An arginine projecting from one helix is the most distinctive residue of this site, offering a positive charge and a broad hydrogen-bonding group. The target is a DNA-binding transcriptional regulator of the MarR family, and the binder is a 63-residue minibinder. All structures and binding outcomes here are computed predictions, and none comes from an experiment.

Target sequence: MELHDCMNFLLSVSQNKVFKHFSKLLQEYKLTPAQYGVLNCLWQDGALSPKQIGALLHLEAPTVSGILDRMQKADLIERSIDENSRRNVWVIPTEKANAMKDPIEKVTQQLNTVVLKDLADDETLVLKKALTTIITSDFHEDV

Starting binder sequence: DDDDLVGDIKDIIEQRARKIKDPEDAKKYAIEQINMYLKGYGASPKTRKQMEKALKEVLKKLQ

Here is the predicted structure of the unmutated complex.
């Protein structure tokens, strides 16, 4: 199989290229792509538990914990304990984070414009559907 | 400057590498991923040093 026909190669190079550009655009706000992902979840769905955030971002608990710890130190999120259950933790964005919402929405629109500029609208639609299908597909990996 | 970015990359690469059954393949994956971030990101000397430290920490955990 030629390397340029290998899905792992195509996705890895594409992801790295998009990640580089997004990280650069986010530098002004001292925000990482992963931290944006957390904030986007909170802005869309409201307060979420770390477990819910992990499910939405396809991240495991230790990874989510590390990202949230750094965000709390940067005053981007707060954690609160559910009054009805001391084991439930809810994550909410801070006022600092909420002030970034509109500018960050423009940044993500700028990113998508750059990333998709050489694709026709129908190619973009097919690409998004194909990537979503891959994300939700079961590869029958048990371990 | 880039401490959070390095931390997030480290944690995500470690998570993905742990799913690779063969320890040598897991280490190879982590090396390849960190190198791709360094090449594509155009990191400052400070960030490059932080990413190299992060790689060493990940490799230590994949033994």
């Amino acid at each position: 199989m030629e390397l340029h026909d290998c899905m792992n190669f195509l996705l890895s190079v594409s992801q790295n290229k998009v990640f580089k550009h997004f990280s650069k655009l986010l530098q002004e706000y001292k925000l990482t792509p992963a931290q944006y992902g957390v904030l986007n979840c909170l802005w869309q769905d409201g307060a979420l538990s770390p477990k819910q955030i992990g499910a939405l971002l396809h991240l495991e608990a230790p990874t989510v914990s590390g990202i949230l710890d750094r965000m709390q130190k940067a005053d981007l999120i707060e954690r609160s304990i559910d009054e009805n259950s001391r084991r439930n933790v809810w994550v909410i964005p801070t006022e600092k984070a909420n002030a970034m919402k509109d500018p960050i929405e423009k940044v993500t629109q700028q990113l998508n414009t750059v990333v998709l500029k050489d694709l026709a609208d129908d190619e973009t639609l097919v690409l998004k559907k194909a990537l979503t299908t891959i994300i939700t597909s079961d590869f029958h990996e048990d371990v | 400057d880039d401490d959070d970015l390095v931390g997030d990359i480290k944690d995500i690469i470690e998570q993905r590498a742990r799913k690779i059954k063969d320890p040598e393949d897991a280490k190879k994956y982590a090396i390849e991923q960190i190198n791709m971030y360094l090449k594509g990101y155009g990191a400052s000397p400070k960030t490059r040093k932080q990413m190299e430290k992060a790689l060493k920490e990940v490799l230590k955990k994949l033994q």

In binder helix 1, Asp8 and Asp11 form salt bridges with that arginine, target Arg70. Leu5 and Ile9 rest against target Phe19, while Gln15 and Lys19 reach the target loop around Glu60. Binder helix 2 lays Met36, Tyr37, Gly40 and Tyr41 along the target helix spanning Ser12 to Gln27.

## Trial 1: D11P, Q33L, G40M

Together, D11P, Q33L and G40M are predicted to weaken binding greatly. The variant cannot be placed reliably, so its contacts are unknown. Proline removes the charge facing target Arg70 and may distort helix 1, while methionine adds bulk where Gly40 hydrogen-bonds through its backbone to target Lys20. Binder Gln33 has no consistent partner. No one substitution can be blamed.

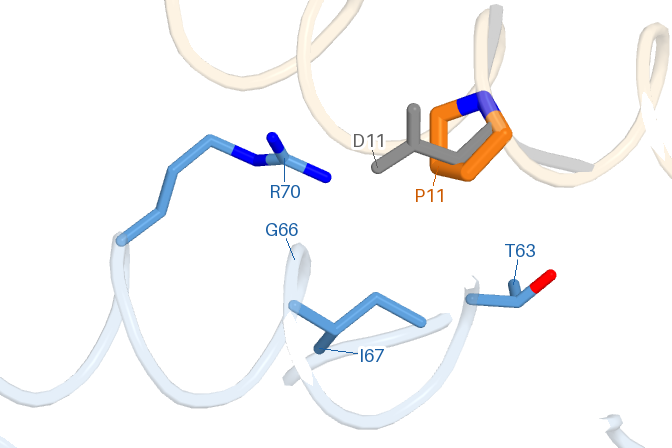
D11P, with the variant overlaid on the parent's pose, shows the old side chain in gray, the new in orange, and target Thr63, Gly66, Ile67 and Arg70 in blue. Only one of the repeated predictions is pictured each time, with dashes for its possible hydrogen bonds; some don't hold up in repeat predictions, and the text doesn't count them.

## Trial 2: I9V, I12A, K19Q

With I9V, I12A and K19Q, predicted affinity is far lower, and the binding geometry is again uncertain. In the parent sequence, Ile9 touches target Phe19, Ile12 grazes target Ala34, Leu59 and Thr63, and Lys19 pairs with target Glu60. Losing hydrophobic bulk and a charge together may loosen both fold and interface.

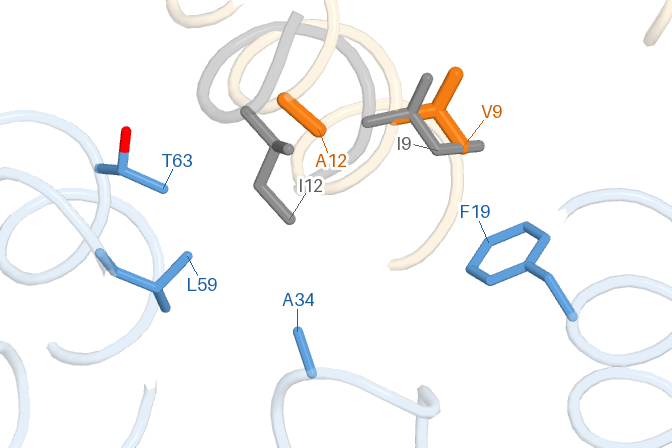
I9V and I12A beside target Phe19, Ala34, Leu59 and Thr63.

## Trial 3: K19R

K19R leaves predicted binding about the same. Arginine preserves the salt bridge to target Glu60, suggesting that either positive side chain serves. Binder Met36 loses its contact with target Ser12 and its backbone hydrogen bond to target Asn16. The parent sequence stands.

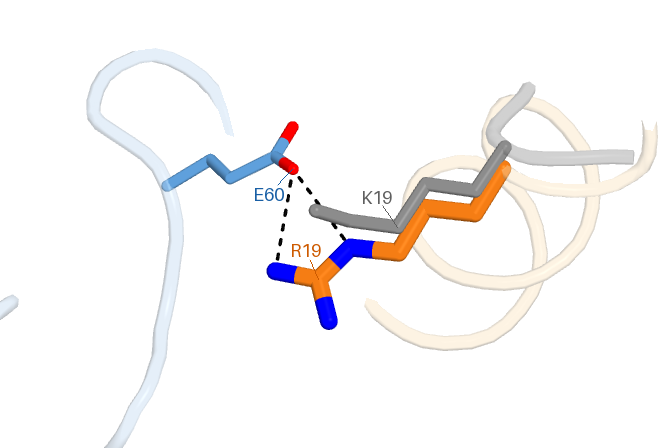
K19R opposite target Glu60.

## Trial 4: I9L, Y37K, G40Y

The variant carrying I9L, Y37K and G40Y is predicted to bind more tightly and becomes the parent sequence. Leu9 keeps the contact with target Phe19. Position 37 trades packing against that ring for hydrogen bonds to target Gln15 and Asn16, whose amides suit lysine's amino group. Tyr40 retains the backbone bond to target Lys20 and adds packing against target Asn16 and Lys20, although binder Met36 loses its backbone bond to Asn16. The added surface and polar contacts plausibly help, but their shares cannot be separated.

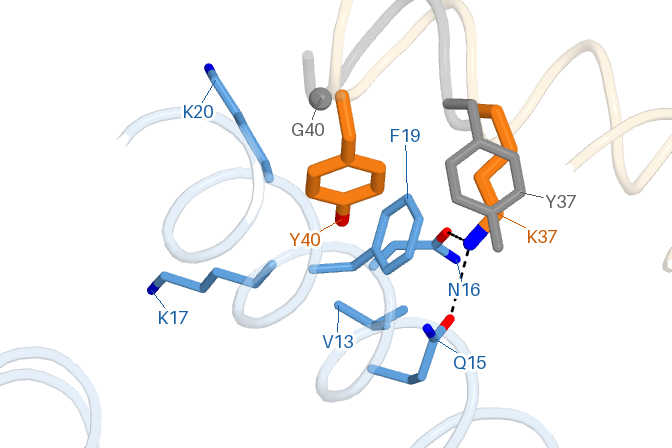
Y37K and G40Y along target Val13, Gln15, Asn16, Lys17, Phe19 and Lys20.

## Trial 5: R48K

The predicted effect of R48K is neutral. Neither side chain at this helix 3 position engages the target consistently, and the parent sequence keeps arginine.

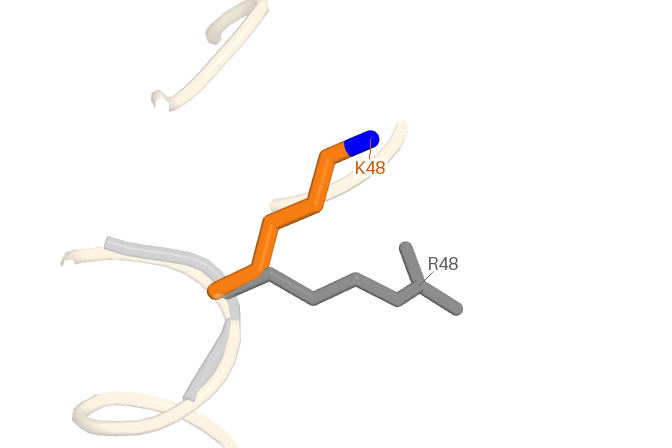
R48K, with no target residue near enough to draw.

## Trial 6: G42D

G42D is predicted to strengthen binding and is carried forward. Neither glycine nor aspartate in this binder loop makes a lasting target contact, so the contacts do not explain the gain.

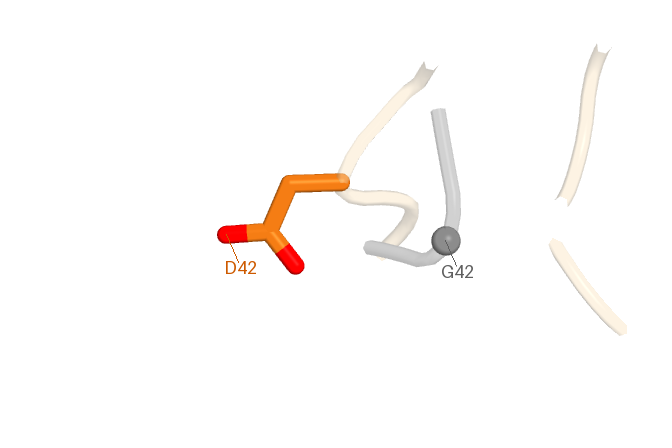
G42D, with no target residue in drawing range.

## Trial 7: R16Q

Predicted affinity is higher with R16Q, which joins the parent sequence. This helix 1 position has no stable target partner before or after. Removing a positive charge might ease electrostatic repulsion, but that is conjecture.

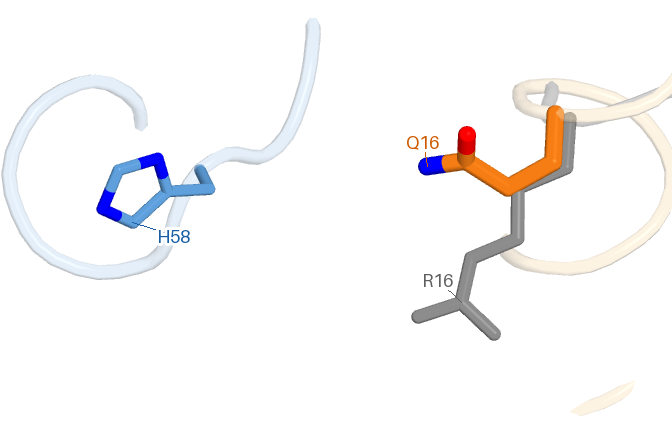
R16Q near target His58.

## Trial 8: Q15F, M36S, Y41S

Combining Q15F, M36S and Y41S makes predicted binding much weaker, with no dependable placement of the binder. In the parent sequence, Gln15 lies against target Leu59 and Glu60, hydrogen-bonding to the Glu60 backbone and to target Thr63. Phenylalanine cannot make those bonds. Serine is probably too short to replace either Met36 against target Val13 and Asn16, or Tyr41 against target Ser23 and Gln27. Any of these losses could matter.

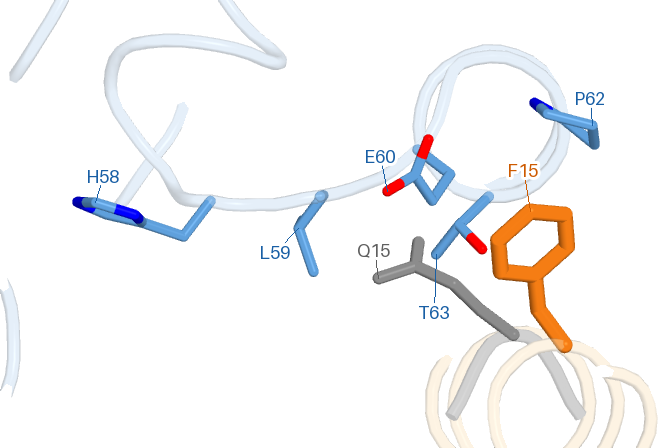
Q15F among target His58, Leu59, Glu60, Pro62 and Thr63.

## Trial 9: D4Q, G7Y, Y41E

D4Q, G7Y and Y41E have a strongly negative predicted effect. Gln4 keeps the hydrogen bond to target Gln35 but no longer leans on target Arg70. Tyr7 lies against that arginine, without the backbone hydrogen bond that glycine makes. Glu41 gives up tyrosine's contacts with target Ser23 and Gln27 and only brushes target Lys20. Either helix, or both, could account for the drop.

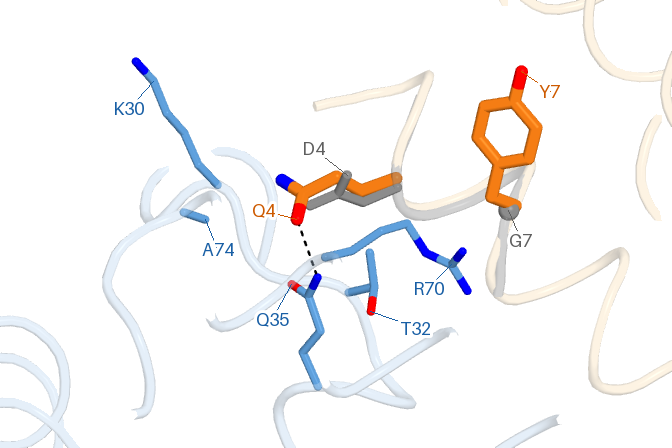
D4Q and G7Y with target Lys30, Thr32, Gln35, Arg70 and Ala74.

## Trial 10: Q63N

Q63N leaves predicted affinity essentially unchanged and is not kept. The binder's last residue holds no regular target contact with either amide.

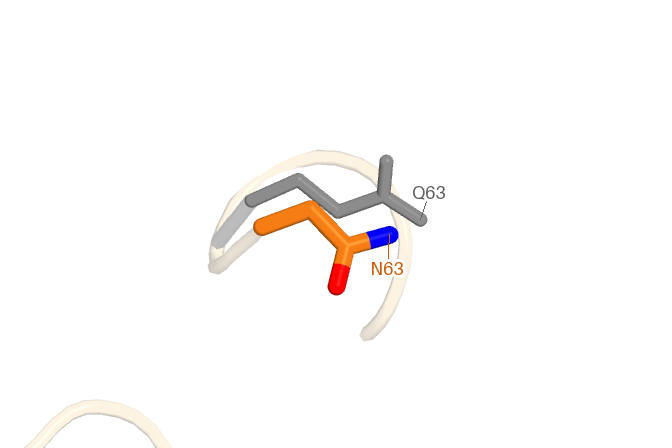
Q63N, with no target residue close enough to show.

## Trial 11: D4W, L9I, Q16H

With D4W, L9I and Q16H, the binder is predicted to bind far more weakly. Trp4 abandons target Gln35 and Arg70 for target Lys30, Leu31 and Thr32. Ile9 still meets target Phe19, and His16 finds no steady partner. Binder Asp8 gains a hydrogen bond to target Gln35, but Leu5 loses target Phe19 and Tyr41 loses its bond to target Gln27. The bulky indole may shift the binder, though it is not tested alone.

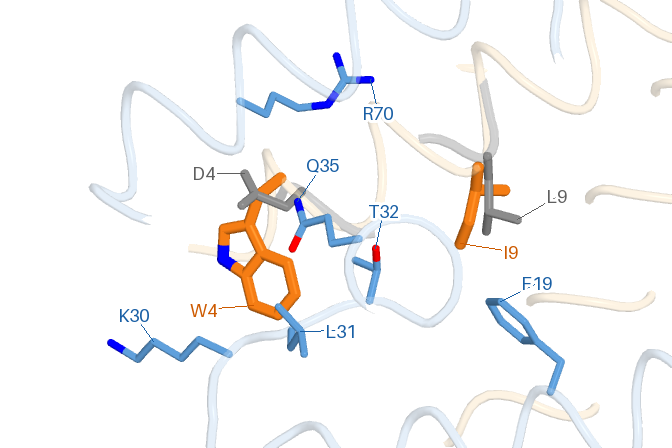
D4W and L9I with target Phe19, Lys30, Leu31, Thr32, Gln35 and Arg70.

## Trial 12: Y40R

Y40R is predicted to weaken binding sharply. In the current parent sequence, Tyr40 covers target Asn16 and Lys17, whereas arginine keeps only Asn16. Binder Met36 loses target Val13, while Asp8 picks up target Ile67. A flexible positive side chain probably sits poorly near the target's lysines.

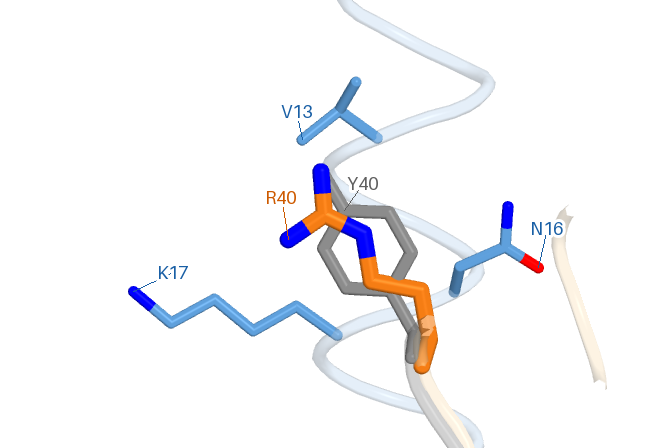
Y40R beside target Val13, Asn16 and Lys17.

## Trial 13: Y40N

Predicted binding is weaker with Y40N. Asn40 makes a backbone hydrogen bond to target Lys20 but loses the ring's packing against target Asn16 and Lys17, and binder Met36 again leaves target Val13. A small amide seems unable to cover this surface.

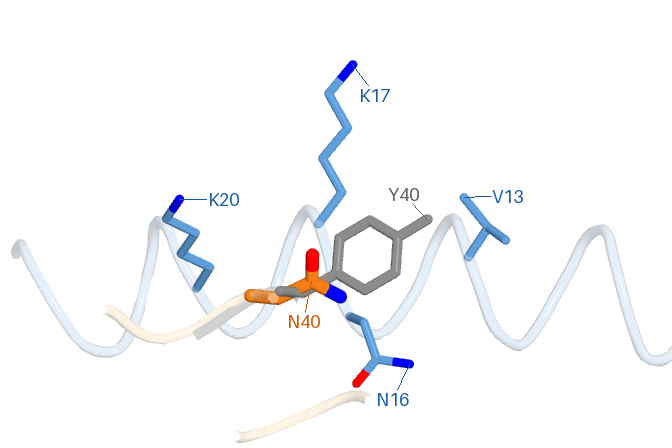
Y40N beside target Val13, Asn16, Lys17 and Lys20.

## Trial 14: D3S

The predicted effect of D3S is positive, and the parent sequence takes it up. Neither residue touches the target persistently, so the contacts offer no explanation. Serine might relieve charge crowding among the aspartates that begin the binder.

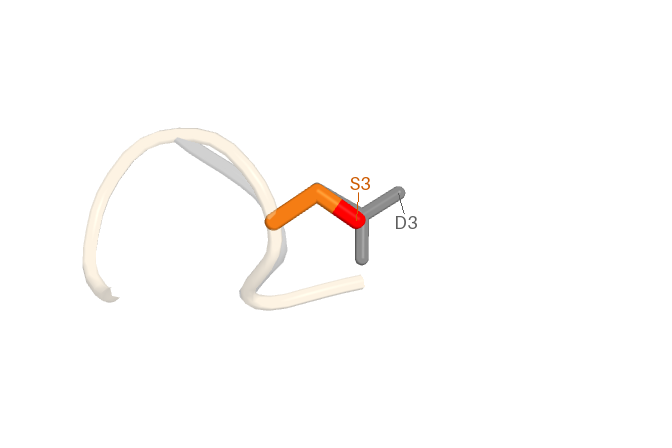
D3S, with no target residue near enough to appear.

## Trial 15: Y40I

Y40I gives much lower predicted affinity. Isoleucine keeps target Asn16 and exchanges target Lys17 for Lys20, to which it also makes a backbone hydrogen bond. These contacts hardly explain so large a loss. A branched side chain may fit less well than a flat ring.

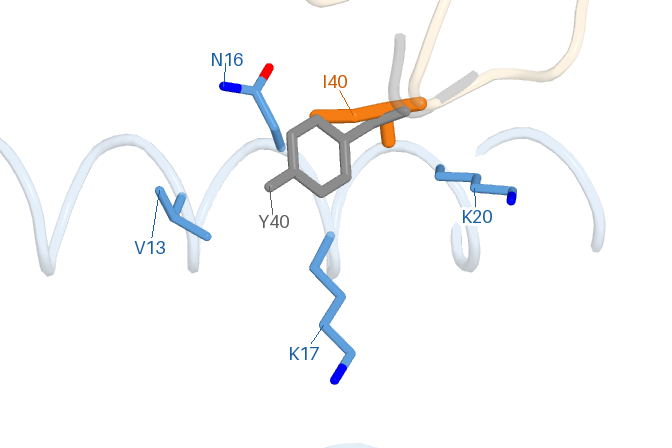
Y40I against target Val13, Asn16, Lys17 and Lys20.

## Trial 16: D11H

The D11H variant is predicted to bind much more weakly. His11 keeps the packing and backbone hydrogen bond with target Thr63 and adds contact with target Gly66, but the salt bridge to target Arg70 becomes a plain hydrogen bond. This suggests that the negative charge matters more than extra packing.

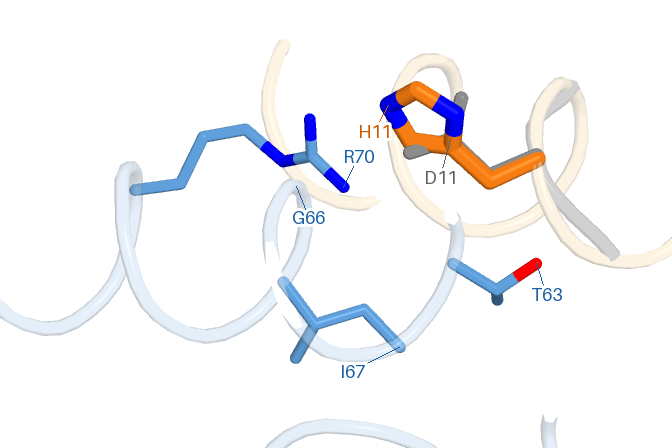
D11H with target Thr63, Gly66, Ile67 and Arg70.

## The final design

The best design is the one from trial 14, carrying D3S, I9L, R16Q, Y37K, G40Y and G42D. Its predicted binding is far stronger than that of the starting design, and its interface is modelled with confidence.

Final binder sequence: DDSDLVGDLKDIIEQQARKIKDPEDAKKYAIEQINMKLKYYDASPKTRKQMEKALKEVLKKLQ

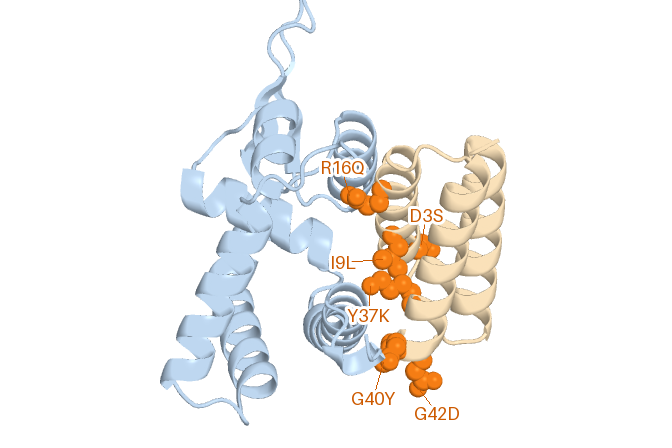
The whole final complex, with the target in pale blue, the binder in pale orange and the side chains that differ from the start as orange spheres.

## What this target wants

On binder helix 1, the predictions favor aspartates around target Arg70, at positions 4, 8 and 11, with the clearest evidence for Asp11. Leucines at 5 and 9 cover target Phe19, Gln15 hydrogen-bonds to target Glu60 and Thr63, and either lysine or arginine at 19 pairs with Glu60.

On helix 2, they favor tyrosine at 40, over target Asn16 and Lys17, ahead of arginine, asparagine or isoleucine. Around it, Met36 supplies hydrophobic packing, Lys37 bonds to target Gln15 and Asn16, and Tyr41 reaches target Ser23 and Gln27, though these are only tested in combinations. Outside the direct contacts, binder Ser3, Gln16 and Asp42 each raise predicted affinity for uncertain reasons.

The predictions argue against giving up the charge at 11 or the ring at 40 and, more tentatively, against putting aromatics at 4, 7 or 15, or shrinking the side chains that pack against the target.